Side-chain edits in a minibinder against a CinA family protein

The target was a bacterial CinA family protein.

Target sequence: MDELVKKLIANNLTIASCESLTGGLFAASLTKVSGVSKVYKGSLITYQNDAKIRLLGLFNEEIGRYGVISEYTASFMALKTKELLDVDIALSFTGNAGPDTLEGKKVGLVYIGICIKDKIKVFECNFNGNRDEIRNQSIDFAKKILLDYLSGKDLI

Starting binder sequence: MSRAKLLAAGIRELLEYRDKLKKKKKKKKKKKKKVVFAVIILITPDVFIVSAQYFDDNGQRYFEGEIVRLTDEQLEEAEQ

Computed backbone of the complex, before any changes:
Amino acid sequence: MDELVKKLIANNLTIASCESLTGGLFAASLTKVSGVSKVYKGSLITYQNDAKIRLLGLFNEEIGRYGVISEYTASFMALKTKELLDVDIALSFTGNAGPDTLEGKKVGLVYIGICIKDKIKVFECNFNGNRDEIRNQSIDFAKKILLDYLSGKDLI
Amino acid sequence: MSRAKLLAAGIRELLEYRDKLKKKKKKKKKKKKKVVFAVIILITPDVFIVSAQYFDDNGQRYFEGEIVRLTDEQLEEAEQ
Repeated sequence: MDELVKKLIANNLTIASCESLTGGLFAASLTKVSGVSKVYKGSLITYQNDAKIRLLGLFNEEIGRYGVISEYTASFMALKTKELLDVDIALSFTGNAGPDTLEGKKVGLVYIGICIKDKIKVFECNFNGNRDEIRNQSIDFAKKILLDYLSGKDLI
Repeated sequence: MSRAKLLAAGIRELLEYRDKLKKKKKKKKKKKKKVVFAVIILITPDVFIVSAQYFDDNGQRYFEGEIVRLTDEQLEEAEQ
């Protein structure tokens, strides 16, 4: 996280997250870094469906149609968070950390969204391991994608 | 605006964008793996996302989307 925060400061880019399965773990990992308040504005923790509806305006009908473990929800979470917090970069994390299947979807299925400028990219990830390992892999994946973007790679 | 009207406005905007692309050749764009389908993700009556599905070299599925913001004029046309 130190390298990520350093690059965000150097590029004068602000960041926020919308976190479901990760429960604020990305924000917690990021805020361990001294000086992070220069670039980190905050996060929305939308753990349950009702929190997604109330905080983001996600439509209950679309939750029924696509579920919250989906590209639809990851995109909605990232875009709404970017708008609500007025940041340059917004992340979203929604998926199944286990131990049980959810929405007929397997443990380790995680959608990670990134909203930058007028573009959104969503990755369908299939992580292995227990609940903690899946949550940590979600954070590590997001960090890698952000570092690649900030290093000029064409991943977004 | 109703969901159906917002979706119709988004589809019309998508079709207009595709027509512009057909008239403009993209010489340097890196070839992507096969696009399976495009979807429209409604955010607000005037904001939606046009998203396309891709697969990387390792078979990981990802989606690339563009945010579309309708003008007041485009919203009024969609309601008719």

All structures and binding effects here are model predictions, and experiments might show something different.

The first variant made L42→K + Y62→A + G65→N in the starting binder, which served as the parent sequence until a variant improved on it. L42 grazed target F59, Y72 and F76, Y62 lay against target K121 and F123, and G65 shared a backbone hydrogen bond with target I120. Computed binding fell steeply, and no reliable complex emerged. A charge near aromatic rings, a lost ring and crowding at the glycine could each have contributed.

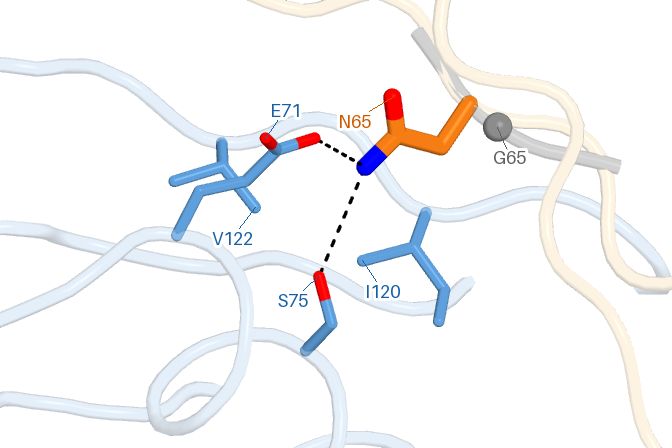
G65→N near target E71, S75, I120 and V122, with the old side chain gray, the new one orange and target residues blue. Each close-up shows one of several predicted models, with close polar atoms joined by dashes; the text counts only contacts that most of the models share.

I41→F changed a residue in the binder's first strand that touched target Y72. The variant was expected to be a stronger binder and became the parent sequence. F41 reached target Y66 and E71 as well as Y72, and the backbone of binder L42 gained a hydrogen bond to Y72. The broad ring probably covered this tyrosine-rich patch better than isoleucine could.

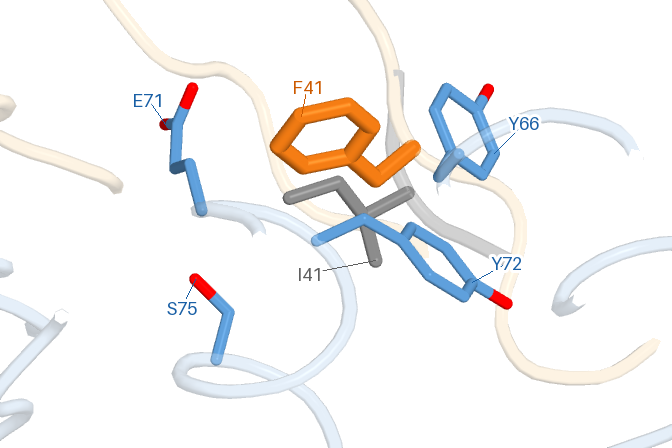
I41→F with target Y66, E71, Y72 and S75.

Further along that strand, I43→V shortened a side chain resting on target F76 and L79. Predicted binding went down, and the parent sequence was kept. V43 still met both residues, while elsewhere binder I49 gained target S75 and binder Q60 lost target F141. With one carbon fewer, valine likely filled the hydrophobic site less completely.

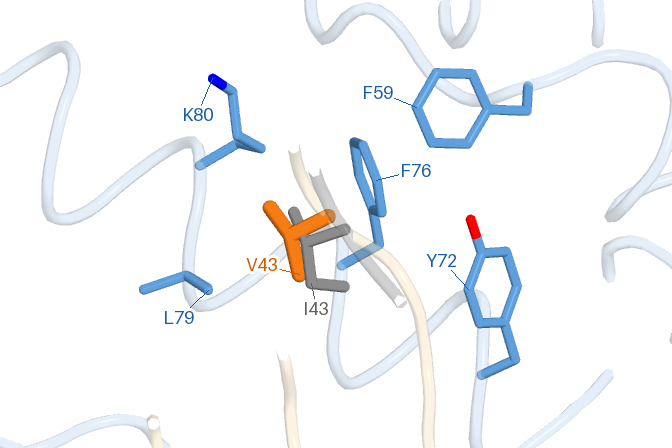
I43→V with target F59, Y72, F76, L79 and K80.

Next came L42→I + E64→V + I67→V. L42 had its backbone bond to target Y72. In the binder's third strand, E64 formed a salt bridge with target K121, and I67 contacted target L79, D118 and I120. Computed binding went up, and all three edits were carried forward. I42 and V67 preserved the old contacts, V64 leaned on K121 without the salt bridge, and binder R69 gained one with target D118. Beta-branched residues favor strands, so I42 and V64 may have steadied the sheet, though no edit was tested alone.

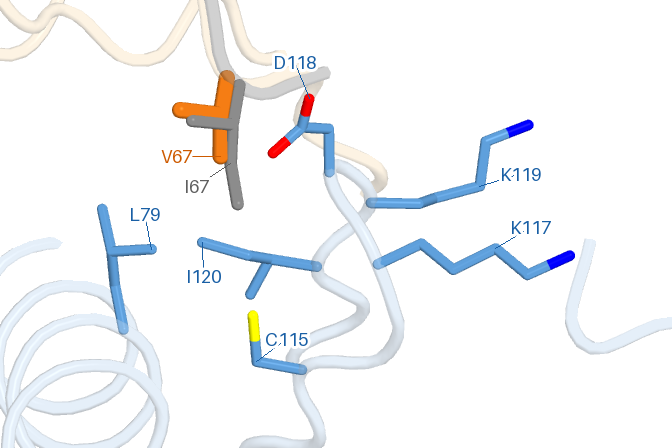
I67→V with target L79, D118, K119 and I120.

Q60→L + F63→L + D72→E altered two more third-strand positions and one in the second helix. Q60 touched target F141, F63 lay on target E71 and V122 with a backbone bond to the latter, and binder D72 had no lasting partner. The variant scored far below the parent sequence in the predictions and was dropped. It had no dependable pose, but the two strand edits seemed the likelier causes because they sat at the interface.

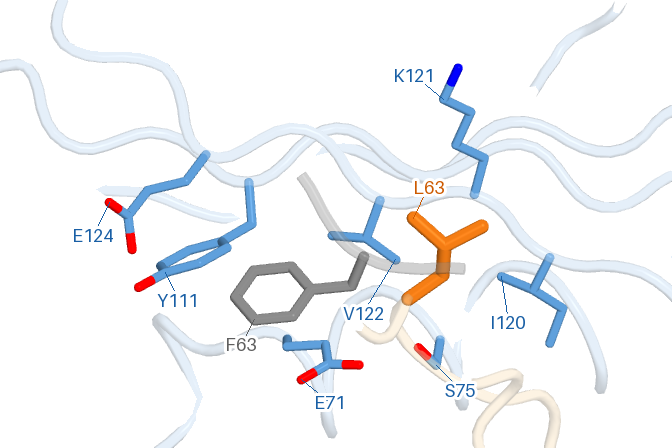
F63→L laid onto the earlier design's pose, with target E71, Y111 and V122.

In K22→E + K34→D + F63→L, the same phenylalanine on target E71 and V122 was replaced along with two lysines that had no stable target contact. A weaker binder was expected, so the parent sequence stood. L63 kept both partners, but target E71 exchanged its hydrogen bond with binder S51 for interactions with binder Q53 and R61. Leucine may have fitted less well than the flat ring, although the charge reversals could also have mattered.

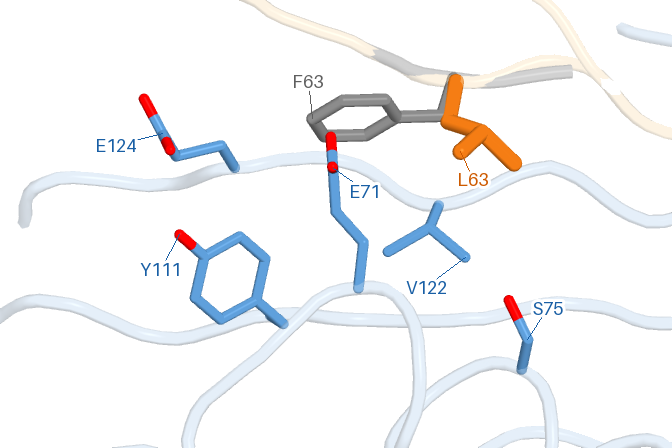
F63→L with target E71, S75, Y111 and V122.

Q60→L + F63→L + E79→N again changed the residues facing target F141, E71 and V122, now with a second-helix glutamate that made no regular contact. Computed binding dropped sharply, and the variant was set aside. No credible complex was found. Two large losses with different helix edits pointed toward the shared leucine pair.

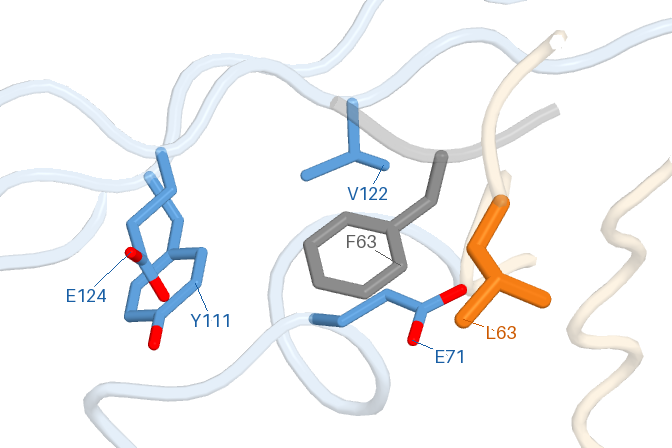
F63→L laid onto the earlier design's pose, with target E71, Y111, V122 and E124.

K24→E + F63→L + V68→I combined the edit facing target E71 and V122 with changes at two residues lacking steady contacts. It scored below the parent sequence in the model and was not kept. Target E71 again switched from binder S51 to Q53 and R61. Binder I43 gained target Y72, but binder I49 and Q60 lost target L79 and F141. The recurring rearrangement suggested that F63 helped organize the surface around E71.

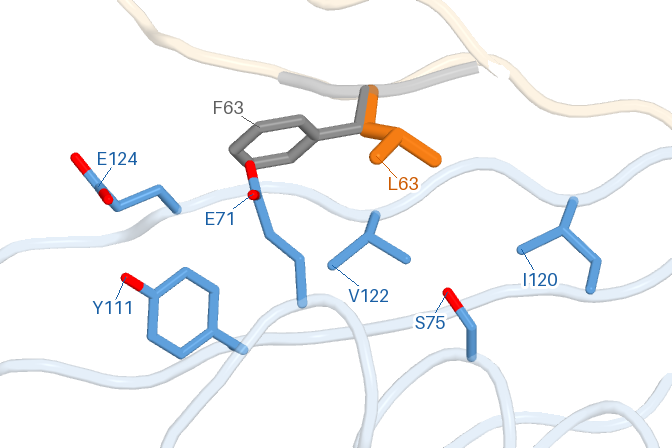
F63→L with target E71, Y111, I120 and V122.

The edits I40→P + T44→S + F48→I lay in a loop and the first two strands. I40 only brushed target Y66, and the other two had no persistent contact. This variant was expected to bind more strongly and became the parent sequence. P40 still brushed Y66 and S44 just reached target F59, while binder I49 lost target L79 and binder K24 approached the like charge of target K119. These contacts did not explain the gain, which may have come from the binder's own fold.

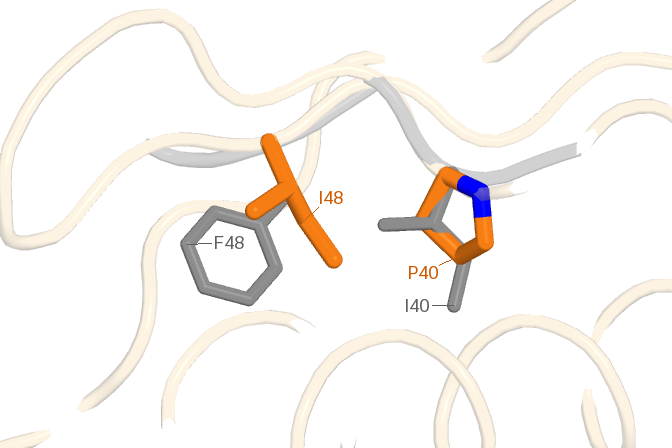
I40→P and F48→I, with no target residue close enough to be drawn.

K24→E + V47→T + E76→A replaced that lysine near target K119, a valine skimming target L79, and a helix glutamate with no steady partner. Computed binding was essentially unchanged, and the parent sequence stayed. T47 still skimmed L79, and neither E24 nor A76 held a contact. The like-charge pair had apparently cost little.

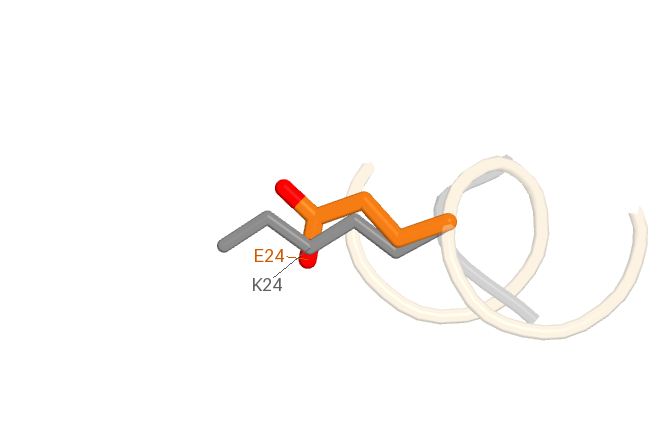
K24→E, with no target residue close enough to be drawn.

In F41→Y + I42→L + E66→D, F41 had covered target Y66, E71 and Y72, I42 had bonded through its backbone to Y72, and binder E66 had grazed target D118 and K119. A much weaker binder was expected, and the edits were discarded. No trustworthy pose remained. Leucine had been tolerated at 42 earlier, so suspicion fell on a poorly accommodated tyrosine hydroxyl or on aspartate, which suits strands badly.

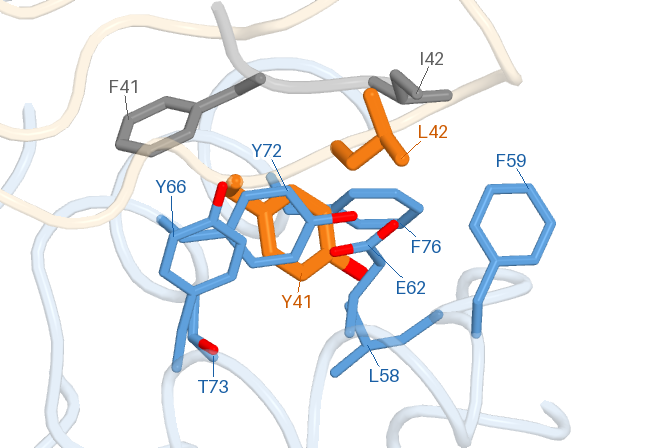
F41→Y and I42→L laid onto the earlier design's pose, with target F59, Y66, Y72 and F76.

A8→K placed a charge on the binder's first helix, where alanine had no regular target contact. The variant scored level with the parent sequence in the predictions and was not adopted. K8 found no partner either, which probably explained the neutral result.

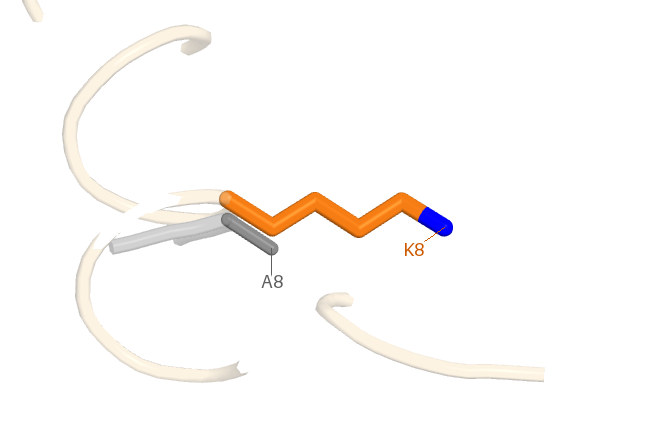
A8→K, with no target residue close enough to be drawn.

L6→I + A38→P + V39→E changed the first helix and the loop before the first strand. A38 lightly touched target E71, while L6 and V39 had no lasting contact. Computed binding rose, making this the parent sequence. E39 gained a hydrogen bond to target Y66, P38 stayed at the edge of E71, and I6 made no contact. The new bond and a stiffer loop were both plausible contributors.

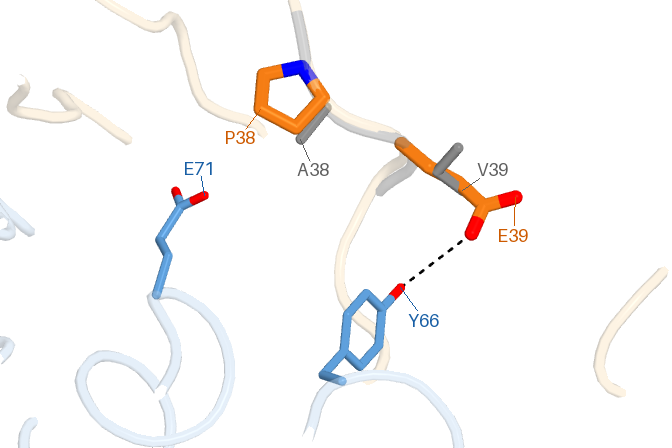
V39→E and A38→P with target Y66 and E71.

R3→E + R61→Q + V67→W involved three interface residues. R3 formed a salt bridge with target E62 while lying against target R65, R61 made a salt bridge and a backbone bond with target E124, and V67 nestled among target L79, D118 and I120. Predicted binding fell far below that of the parent sequence, which was retained. No reliable pose was obtained. Both salt bridges had been edited away, and tryptophan may have been too bulky for a site that accepted valine and isoleucine.

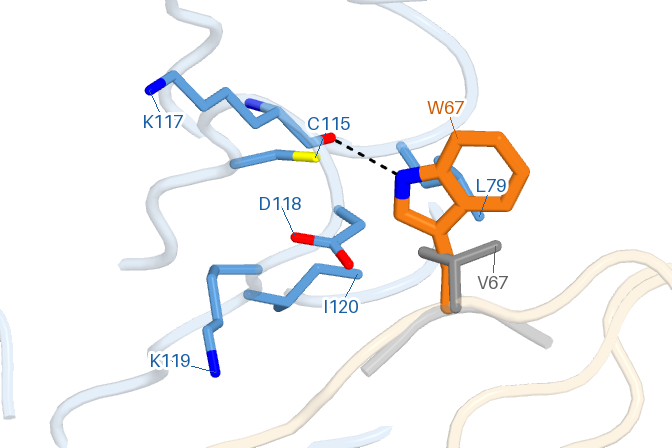
V67→W with target L79, D118, K119 and I120.

Q60→L + F63→L + G65→L put three leucines in the third strand. Q60 had touched target F141 and hydrogen-bonded to the backbone of target E124, F63 had covered target E71 and V122, and G65 had paired with the backbone of target I120. Computed binding went down greatly, and the variant was rejected. L60 touched target F123 and F141 but lacked the hydrogen bond, L63 lost its packing on V122, and L65 pressed on I120. The binder shifted, trading R3's contacts for new ones from I11 and R12 to target Y72 and R65, respectively. A side chain at 65 may have acted as a wedge, consistent with the earlier asparagine variant.

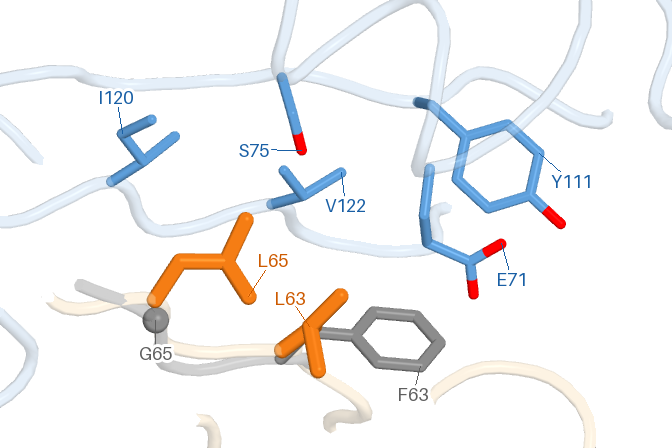
F63→L and G65→L with target E71, S75, I120 and V122.

K20→R + I43→T + R61→Y changed a lysine near target K119, the isoleucine on target F76 and L79, and the arginine paired with target E124. The variant was expected to be a weaker binder and was not carried forward. R20 had no steady contact, and T43 kept both hydrophobic neighbors. Y61 retained the backbone bond and added a hydrogen bond to target E71, but could form no salt bridge. Binder E39, I49 and S51 lost their contacts with target Y66, S75 and E71. The missing charge and a smaller, more polar residue at 43 were likely costs.

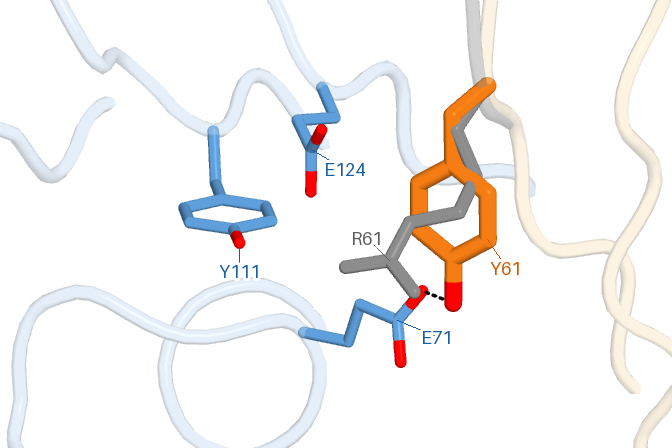
R61→Y with target E71, Y111 and E124.

E76→A, made alone, removed a second-helix charge that had no stable target partner. Computed binding held steady, and the parent sequence remained. A76 made no contact either, so the position appeared to matter little for recognition.

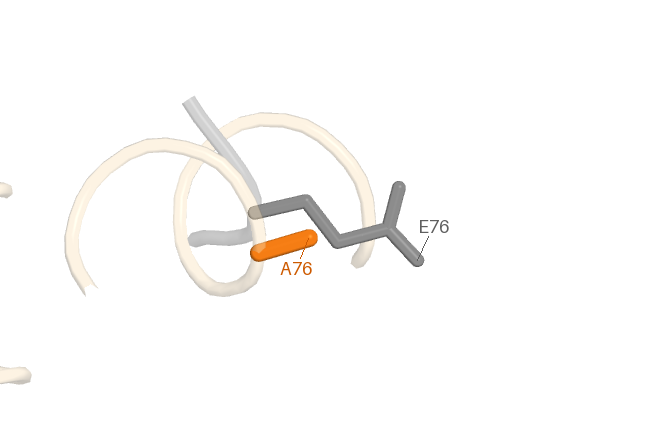
E76→A, with no target residue close enough to be drawn.

The best design was the variant that added L6→I + A38→P + V39→E to the earlier retained edits, I41→F, L42→I + E64→V + I67→V and I40→P + T44→S + F48→I. It was expected to be a far stronger binder than the starting sequence, and its interface was modelled with confidence.

Final binder sequence: MSRAKILAAGIRELLEYRDKLKKKKKKKKKKKKKVVFPEPFIISPDVIIVSAQYFDDNGQRYFVGEVVRLTDEQLEEAEQ

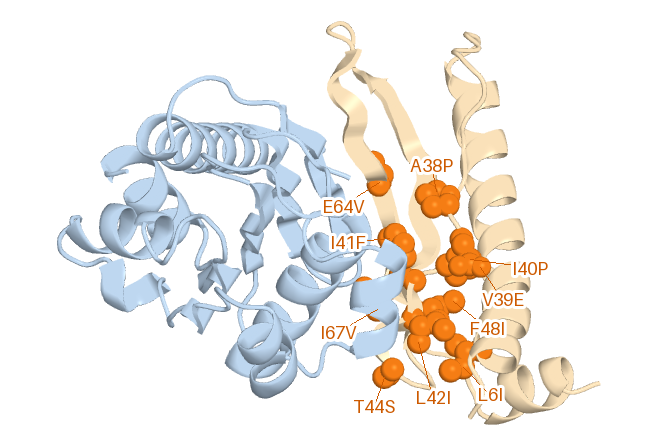
The whole final complex, with the target pale blue, the binder pale orange and side chains that differ from the start as orange spheres.

The predictions favored a binder strand pairing through the backbones of positions 61, 63, 65 and 67 with target E124, V122, I120 and D118. Beside it, they favored hydrophobic cover of the target's helices, with F41 on Y66 and Y72, I43 on F76 and L79, and I49 on S75, L79 and I120. Single edits gave the clearest evidence, for phenylalanine over isoleucine at 41 and isoleucine over valine at 43.

Combined edits suggested keeping Q60, an aromatic ring at 62 and 63, glycine at 65 and a compact aliphatic residue at 67. The favored design also matched binder R3, R61 and R69 with target E62, E124 and E83, and binder E39, S51 and E66 with target Y66, E71 and K119. The predictions argued against leucine at 63, especially together with leucine at 60, and against added bulk at 65 or 67 or smaller residues at 43. Charge changes at binder positions 8 and 76 made little computed difference.